Nanobody design against a Kaistia TfoX/Sxy family protein

The target is a TfoX/Sxy family DNA transformation protein from Kaistia, or possibly one domain of it: MSDRPIRLVPGIGPTTAGWLEAVDIRFESDLRRIGAVEAYWRLKHRDPDRVSLNALWCLYAVIEDIPMRAVDAESKSRLRAQLDSGNP

The starting nanobody, numbered sequentially along its chain like the target, is: QVQLVESGGGVVQAGGSLRLSCAASGSGVSVIFMAWYRQAPGNVRRLVAAILLSSNLTNYEDSVRGRFTISRDNAENTVSLQMNSLKPEDTAIYYCNVSYMREDEDDDYTSWGQGTQVTVSS

Backbone model:
């Protein structure tokens, strides 16, 4: 089971990589196991001024292996609803 | 933009209690969660407690777990932080923080309160 460091994952820029590493999401497998919503929630609590829903869209796109521009309104609506379903 | 009204700070002896309150108001917004952060002199602002308003799911810093309770009040978008068994190490400025969305927007926003001093004396 080969595993990329998070900063080398396509779609994750230096700022987002730094945020993820700060909450112990250091490898691609960590992000895929935890999921976009939980990862966003951890980031948001740590840095509420800098972390936005744009980070959620980015994390989702990475997990789904799609470009960020392909994250459509229906996907965003579904993800926002998951924020209301409680913290896993 | 969301306006925050904080109340409840002050000076208390160690072992005492205080209750902080924070009310968020603004038209055309949906509040996602509210939180309390604190900042001691020379330190960064750190999370104390957070509550997700839709589910009342809570998260606490380890050093306050079991002593502090964040809860949603009956008033809309109002939360309280009940602080029991206070220690001198709890002395800090406590800031309310709110995360919210505006209708028909893909972005979220945050607002910070002005801060409320809590001083715990030996």
């Amino acid at each position: 089971m080969s595993d990329r460091p998070i900063r080398l994952v396509p779609g994750i820029g230096p700022t987002t990589a730094g945020w993820l590493e700060a909450v112990d999401i250091r490898f691609e497998s960590d992000l895929r196991r935890i999921g976009a919503v939980e990862a966003y929630w951890r980031l948001k609590h740590r840095d509420p001024d800098r972390v936005s829903l744009n980070a959620l869209w980015c994390l989702y796109a990475v997990i789904e292996d799609i470009p960020m521009r392909a994250v459509d309104a229906e996907s965003k609506s579904r993800l926002r609803a998951q924020l209301d379903s409680g913290n896993p | 933009q969301v306006q925050l009204v904080e109340s409840g700070g002050g000076v208390v002896q160690a072992g005492g209690s205080l209750r902080l309150s924070c009310a968020a108001s603004g038209s055309g917004v949906s509040v996602i969660f509210m939180a309390w952060y604190r900042q001691a002199p020379g330190n960064v602002r750190r999370l104390v407690a957070a509550i997700l308003l839709s589910s009342n799911l809570t998260n606490y810093e380890d050093s306050v777990r079991g002593r502090f309770t964040i809860s949603r009040d009956n008033a809309e978008n109002t939360v309280s932080l009940q602080m029991n068994s206070l220690k001198p190490e709890d002395t800090a400025i406590y800031y309310c923080n709110v995360s919210y969305m505006r209708e028909d927007e893909d972005d979220d926003y945050t607002s910070w309160g002005q801060g409320t001093q809590v001083t715990v004396s030996s």

Nothing here is measured in a lab: the structures and the effect of every swap are computer predictions.

1. What does F33W/D108S do to the starting nanobody? It enlarges an aromatic ring in CDR1 and removes a negative charge from CDR3. The start has no reliably modelled pose, so neither old residue has known partners. The variant ranks worse. Its placement is also uncertain, leaving no contacts to explain the result, and the start remains the current lead.

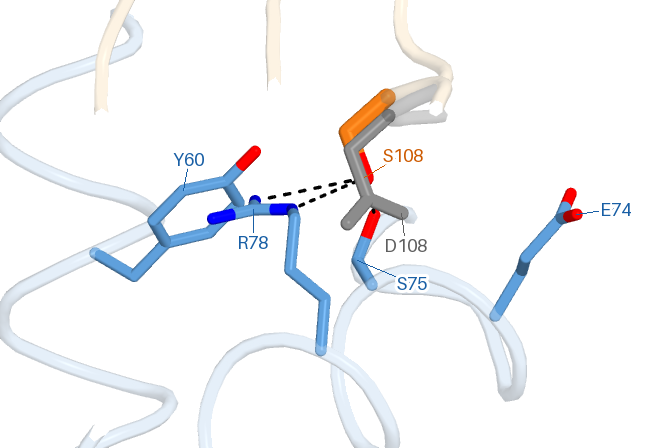
D108S near target Y60, E74, S75 and R78, with the old binder laid onto the new pose, the old side chain in gray, the new one in orange and target residues in blue. Throughout, dashed lines are the polar contacts of just the one model drawn; the text counts only contacts that most of the models share.

2. How does S54D/E105D/D108G fare? It adds an acid to CDR2, shortens one in CDR3 and replaces another with glycine, all at positions whose partners are still unknown. This variant underperforms the start in silico. It has no dependable pose from which to read a cause, and the swaps are dropped.

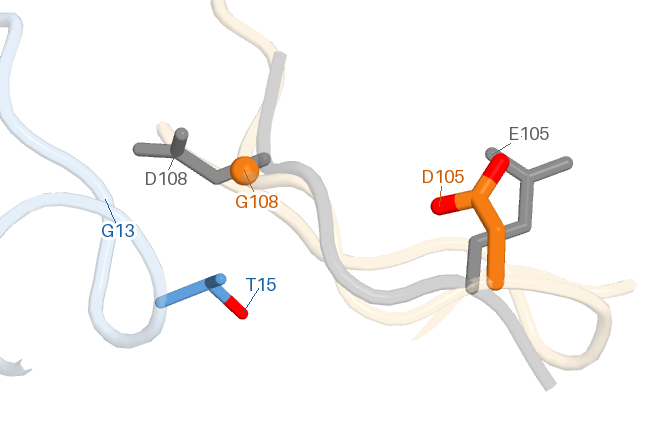
D108G and E105D with target G13 and T15, the old binder laid onto the new pose.

3. What about S55Y/D108E? A CDR2 serine becomes a large aromatic, while the CDR3 acid keeps its charge and gains a carbon. Neither old residue can be placed against the target. The pair is predicted to be deleterious. The docking stays unresolved, so the reason is unclear and the start is kept.

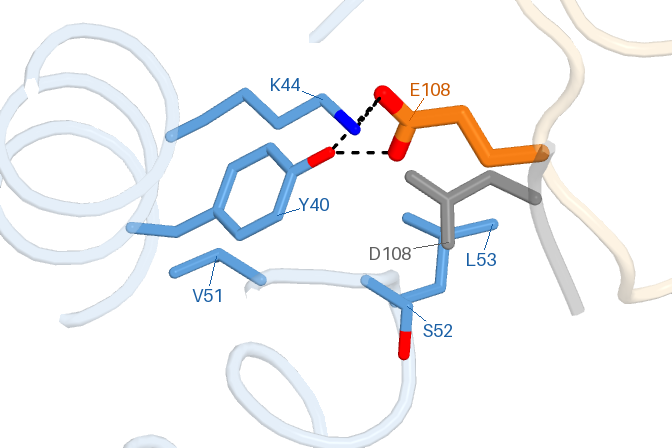
D108E with target Y40, K44, V51, S52 and L53.

4. What happens with S30R/M101F? A small CDR1 serine becomes a long, positive arginine and a flexible CDR3 methionine becomes a rigid ring, again with no earlier contacts to go on. The variant ranks better and becomes the current lead. A credible pose now appears, in which R30 lies against target D84 and forms a salt bridge with it, while F101 rests on target R80. A matched charge and a flat ring against an arginine plausibly anchor the loops together, though neither swap can be credited alone.

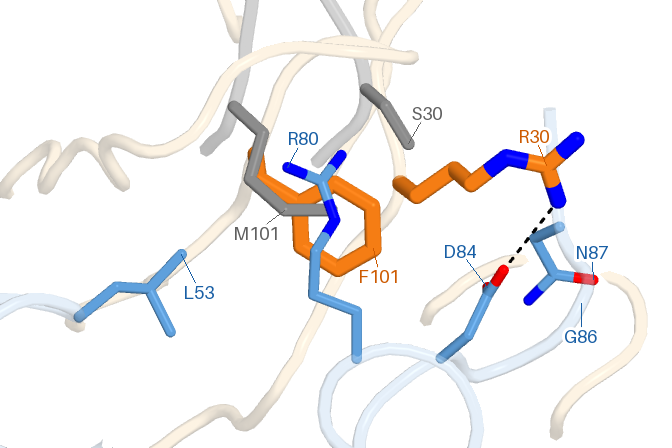
M101F and S30R with target L53, R80, D84, G86 and N87.

5. How does the current lead respond to E105D/T110N in CDR3? E105 hydrogen-bonds to target R80 through its own backbone, and T110 hydrogen-bonds to the backbone of target P48. The variant outperforms the current lead in silico, and both swaps carry forward. D105 has no lasting contact, but N110 keeps the bond to P48 and also packs against that proline. Binder F101 now reaches target L53 and L83, while some contacts go, including the salt bridge from binder D106 to target K76. The loop may be settling into a closer hydrophobic fit that outweighs those losses.

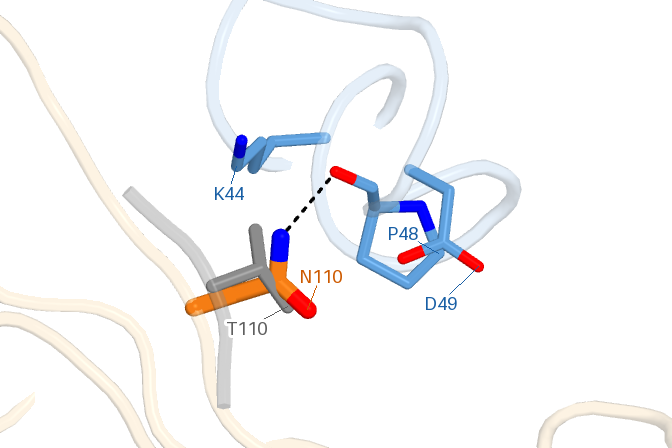
T110N with target K44, P48 and D49.

6. What does S99V do by itself? This CDR3 serine only grazes target K44. The swap is predicted to be beneficial and joins the current lead. V99 packs against K44, probably because a lysine's long hydrocarbon stem suits a nonpolar neighbour better than a hydroxyl. Elsewhere, binder I32 gains contact with target D84, while binder V31 and L53 lose contacts with target S85. As the only change, the valine can take the credit.

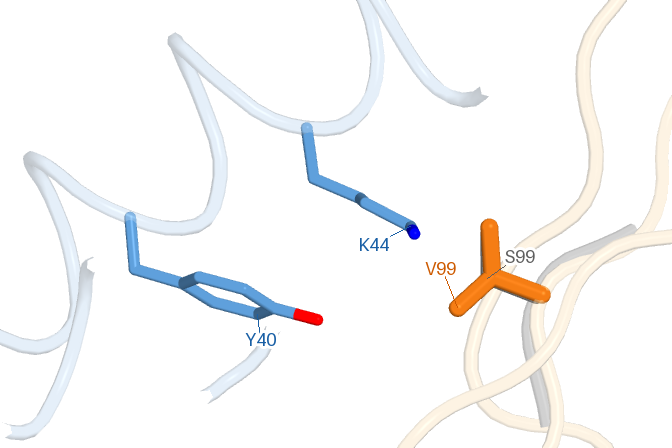
S99V with target Y40 and K44.

7. What follows from L52E/D108N? L52 in CDR2 leans on target W41. D108 in CDR3 forms a salt bridge with target K44, hydrogen-bonds to target Y40 and the backbone of target L53, and packs against target S52 and L53. The variant ranks far worse and is discarded. It no longer has a trustworthy pose. Asparagine resembles aspartate in shape but cannot form the salt bridge, and glutamate brings a charge to a hydrophobic contact, so either swap could be responsible.

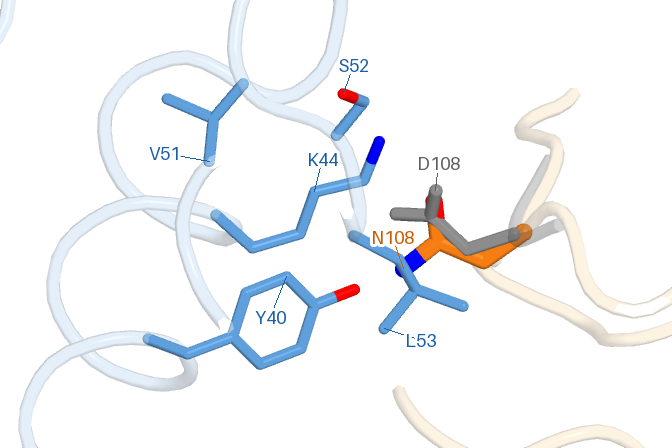
D108N with target Y40, K44, V51, S52 and L53, the variant laid onto the earlier design's pose.

8. How do nonpolar residues fare at the same positions, in L52M/D108F? Once more the swaps replace the leucine on target W41 and the aspartate held by target Y40, K44, S52 and L53. The variant underperforms by a wide margin in silico, so the current lead stays. No convincing pose survives. Methionine is a mild substitute for leucine, which makes phenylalanine the likelier cause: it is bulky and offers neither the charge nor the side-chain hydrogen bonds of aspartate.

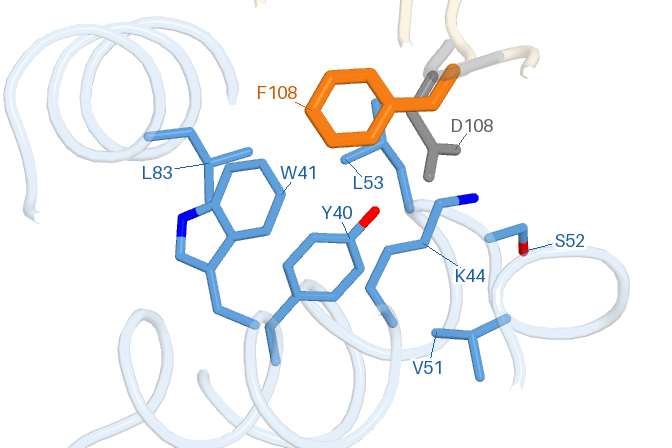
D108F with target Y40, W41, K44, V51, S52, L53 and L83.

9. What is the effect of R30F/F33L/N110R? In CDR1, R30 pairs with target D84 and F33 lies against target W41, K44 and H45. In CDR3, N110 now packs on target P48 and hydrogen-bonds to target D49. The combination is predicted to be strongly deleterious and is not kept. The model cannot place it with confidence. Losing the salt bridge at position 30 may matter, as may fitting a long arginine beside P48, but the effects cannot be separated.

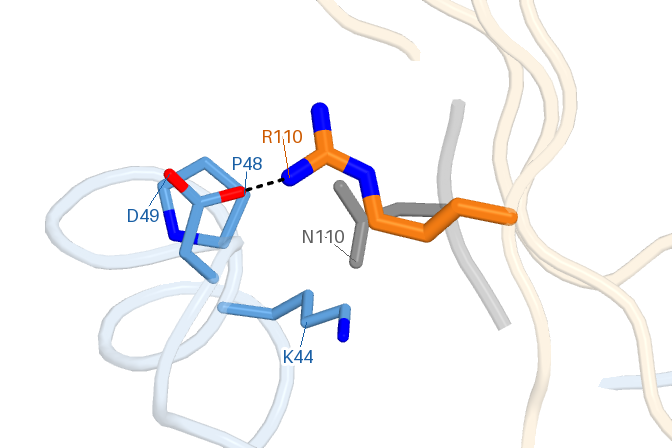
N110R with target K44, P48 and D49.

10. Where does F33I/S55K/D104G leave the design? F33 touches target W41, K44 and H45, whereas S55 in CDR2 and D104 in CDR3 have no consistent partner. The variant ranks better, and all three swaps enter the current lead. I33 keeps W41 and K44 but gives up H45, K55 just brushes target V37 and Q82, and G104 stays clear of the target. Binder S54 gains a hydrogen bond to the backbone of target Q82 and packs on target L83, while binder Y37 stops packing on H45 and binder D105 loses a backbone bond to target R80. The smaller residue at 33 may let CDR2 sit closer, though the extra charge or loop flexibility could also contribute.

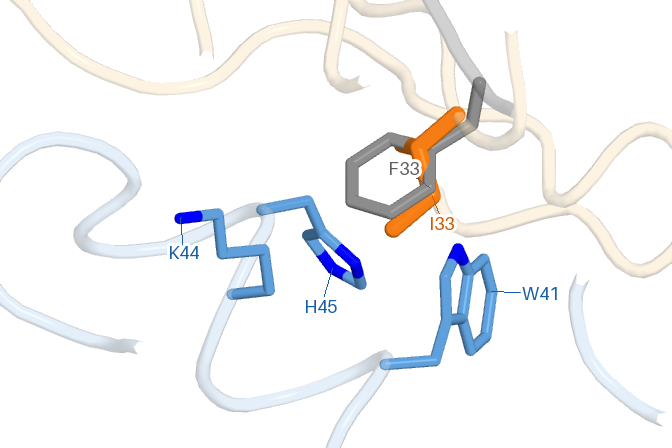
F33I with target W41, K44 and H45.

11. What comes of L52S/F101V/N110I? L52 spans target W41 and L83, F101 covers target L53, R80 and L83, and N110 sits on target P48 and bonds to its backbone. This variant falls far below the current lead in silico and is set aside. S52 on the binder retains only W41, V101 scarcely reaches target L53 and R80, and I110 trades P48 for packing on target D49. Binder R30 also loses its packing on target D84. The smaller side chains probably leave the hydrophobic patch around L83 underfilled, and isoleucine has no polar group to replace the asparagine's.

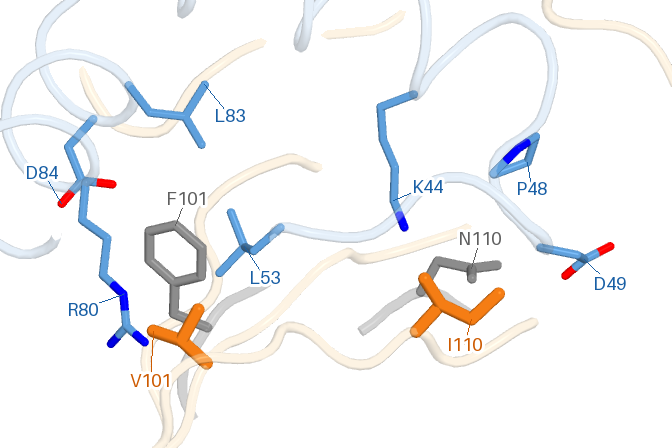
N110I and F101V with target K44, P48, D49, L53, R80, L83 and D84.

12. How does the interface take I51Y/N59H/D108Y, which introduces three rings? In CDR2, I51 lightly touches target W41, and N59 packs on target W41 and H45 and hydrogen-bonds to the histidine. D108 holds its network around target Y40, K44 and L53. The variant ranks much worse, leaving the current lead unchanged. Its pose is too uncertain to read. Removing the acid at 108 is again a plausible cause, although the added bulk in CDR2 could be another.

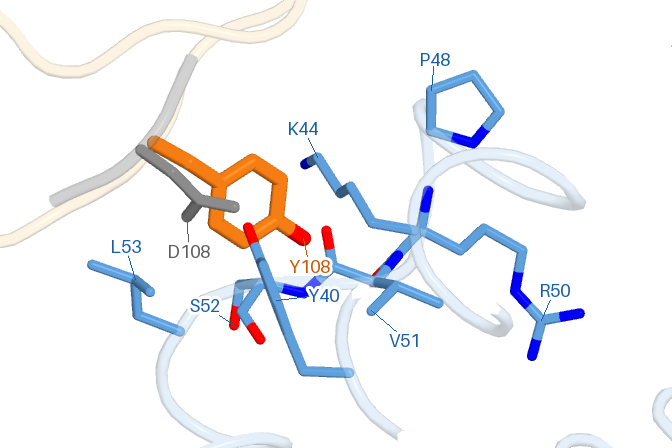
D108Y with target Y40, K44, P48, R50, V51, S52 and L53, the variant laid onto the earlier design's pose.

13. What does R30L/A50K/I51L change? R30 supplies the salt bridge to target D84, while in CDR2, A50 sits against target H45 and I51 skims target W41. The swaps are predicted to be highly deleterious together, and none is retained. No reliable pose remains. Leucine cannot pair with an acid, and a long, charged lysine may not fit where alanine meets H45, so there are at least two possible explanations.

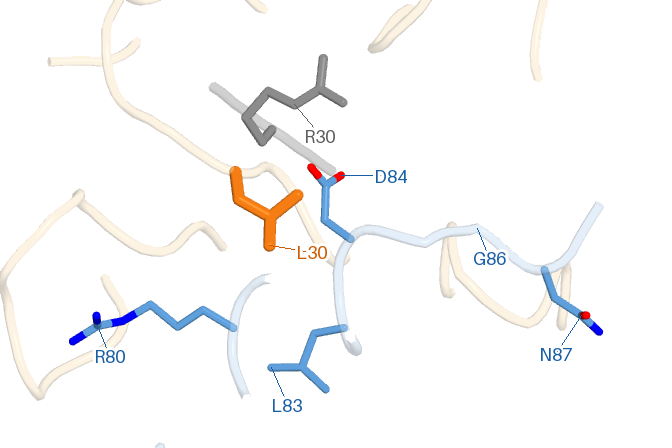
R30L with target R80, L83, D84, G86 and N87.

14. How does N59D/F101W/D108M compare? N59 contacts target W41 and H45, F101 lies across target L53, R80 and L83, and D108 makes its polar bonds to target Y40, K44 and L53. The variant underperforms heavily in silico and is dropped. D59 keeps H45 and gains a salt bridge with target R46, but leaves W41. W101 packs on target R80 and D84, away from the leucines, and M108 keeps only packing on target L53. Binder S54 also loses target Q82 and L83. The new salt bridge apparently cannot offset these losses, among which the network at 108 is a likely major one.

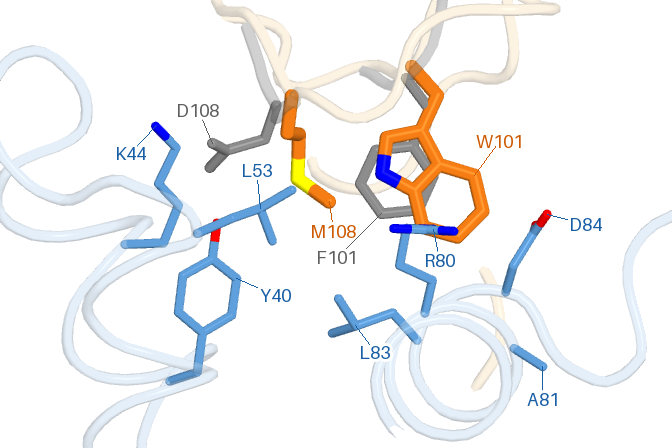
D108M and F101W with target Y40, K44, L53, R80, A81, L83 and D84.

15. What about R30K/N56G/F101W, which preserves the charge at 30 and the aromatic character at 101? R30 pairs with target D84, N56 in CDR2 has no stable contact, and F101 meets target L53, R80 and L83. It ranks worse, so the current lead stands. K30 keeps the salt bridge, G56 remains out of contact, and W101 keeps the phenylalanine's partners while adding D84, so the swapped residues' contacts do not explain the drop. Nearby, binder I32 and S54 lose target L83, and the bond to the backbone of target Q82 passes from binder S54 to K55. The larger ring may nudge its neighbours away, since S54 loses these contacts in both tryptophan variants.

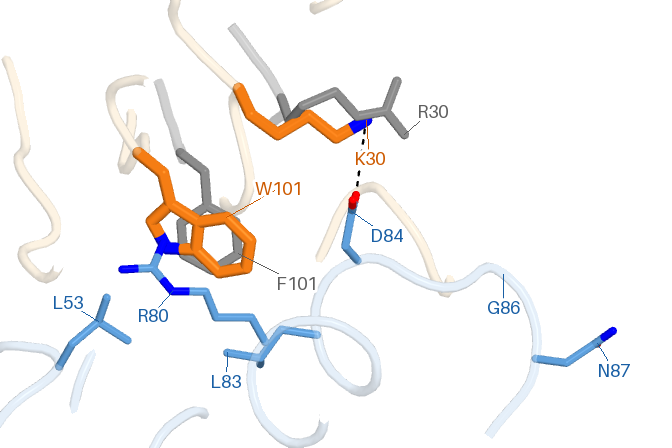
F101W and R30K with target L53, R80, L83, D84, G86 and N87.

16. What does L52M/T58L do in CDR2? L52 packs between target W41 and L83, and T58 is at the fringe of W41. The pair is predicted to be neutral and is not adopted. M52 keeps W41 but loses L83, and L58 makes only the same glancing contact. Binder A50 picks up W41 as binder N59 releases it. Position 52 thus seems to tolerate a similarly sized hydrophobic residue, which supports the inference that D108F drives the loss in variant 8.

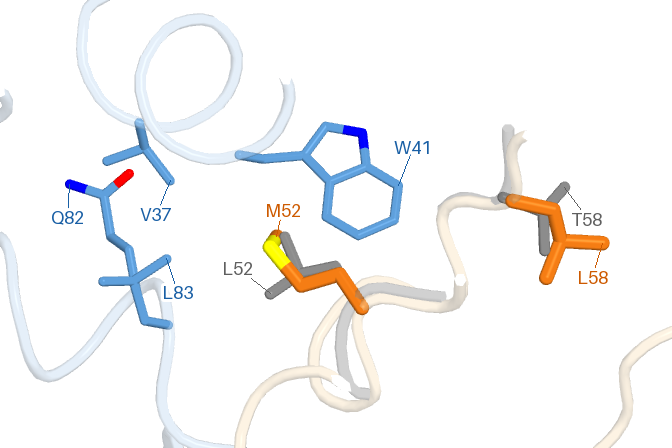
L52M and T58L with target V37, W41, Q82 and L83.

The best design is variant 10, which carries S30R/F33I/S55K/S99V/M101F/D104G/E105D/T110N. It ranks far better than the start and has a confidently predicted interface. Its sequence is: QVQLVESGGGVVQAGGSLRLSCAASGSGVRVIIMAWYRQAPGNVRRLVAAILLSKNLTNYEDSVRGRFTISRDNAENTVSLQMNSLKPEDTAIYYCNVVYFREGDDDDYNSWGQGTQVTVSS

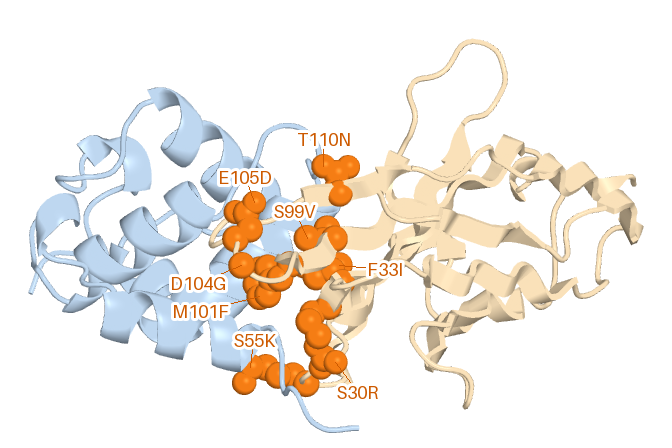
The whole final complex, with the target in pale blue, the binder in pale orange and side chains that differ from the start as orange spheres.

The predictions favor a binder that covers this target's nonpolar surfaces and pairs with the charges beside them. On the helix bearing target W41, K44 and H45, they favor isoleucine at binder position 33, valine at 99, alanine at 50, leucine or methionine at 52 and a hydrogen-bonding asparagine at 59. The patch formed by target L53, R80 and L83 suits phenylalanine at 101, with binder I32 and S54 also meeting L83. Of these preferences, only valine at 99 rests on an isolated swap.

The favored polar anchors are binder D108 for target Y40, K44 and the L53 backbone, binder R30 for target D84, and binder D106 for target R80. The target's P48 and D49 loop is held by binder N110 together with framework Y37 and W112. The predictions argue against removing the charge at 108 or 30, shrinking or enlarging the ring at 101, putting a polar or charged residue at 52, and replacing the asparagine at 110 with isoleucine or arginine, though each of these appears only alongside other swaps.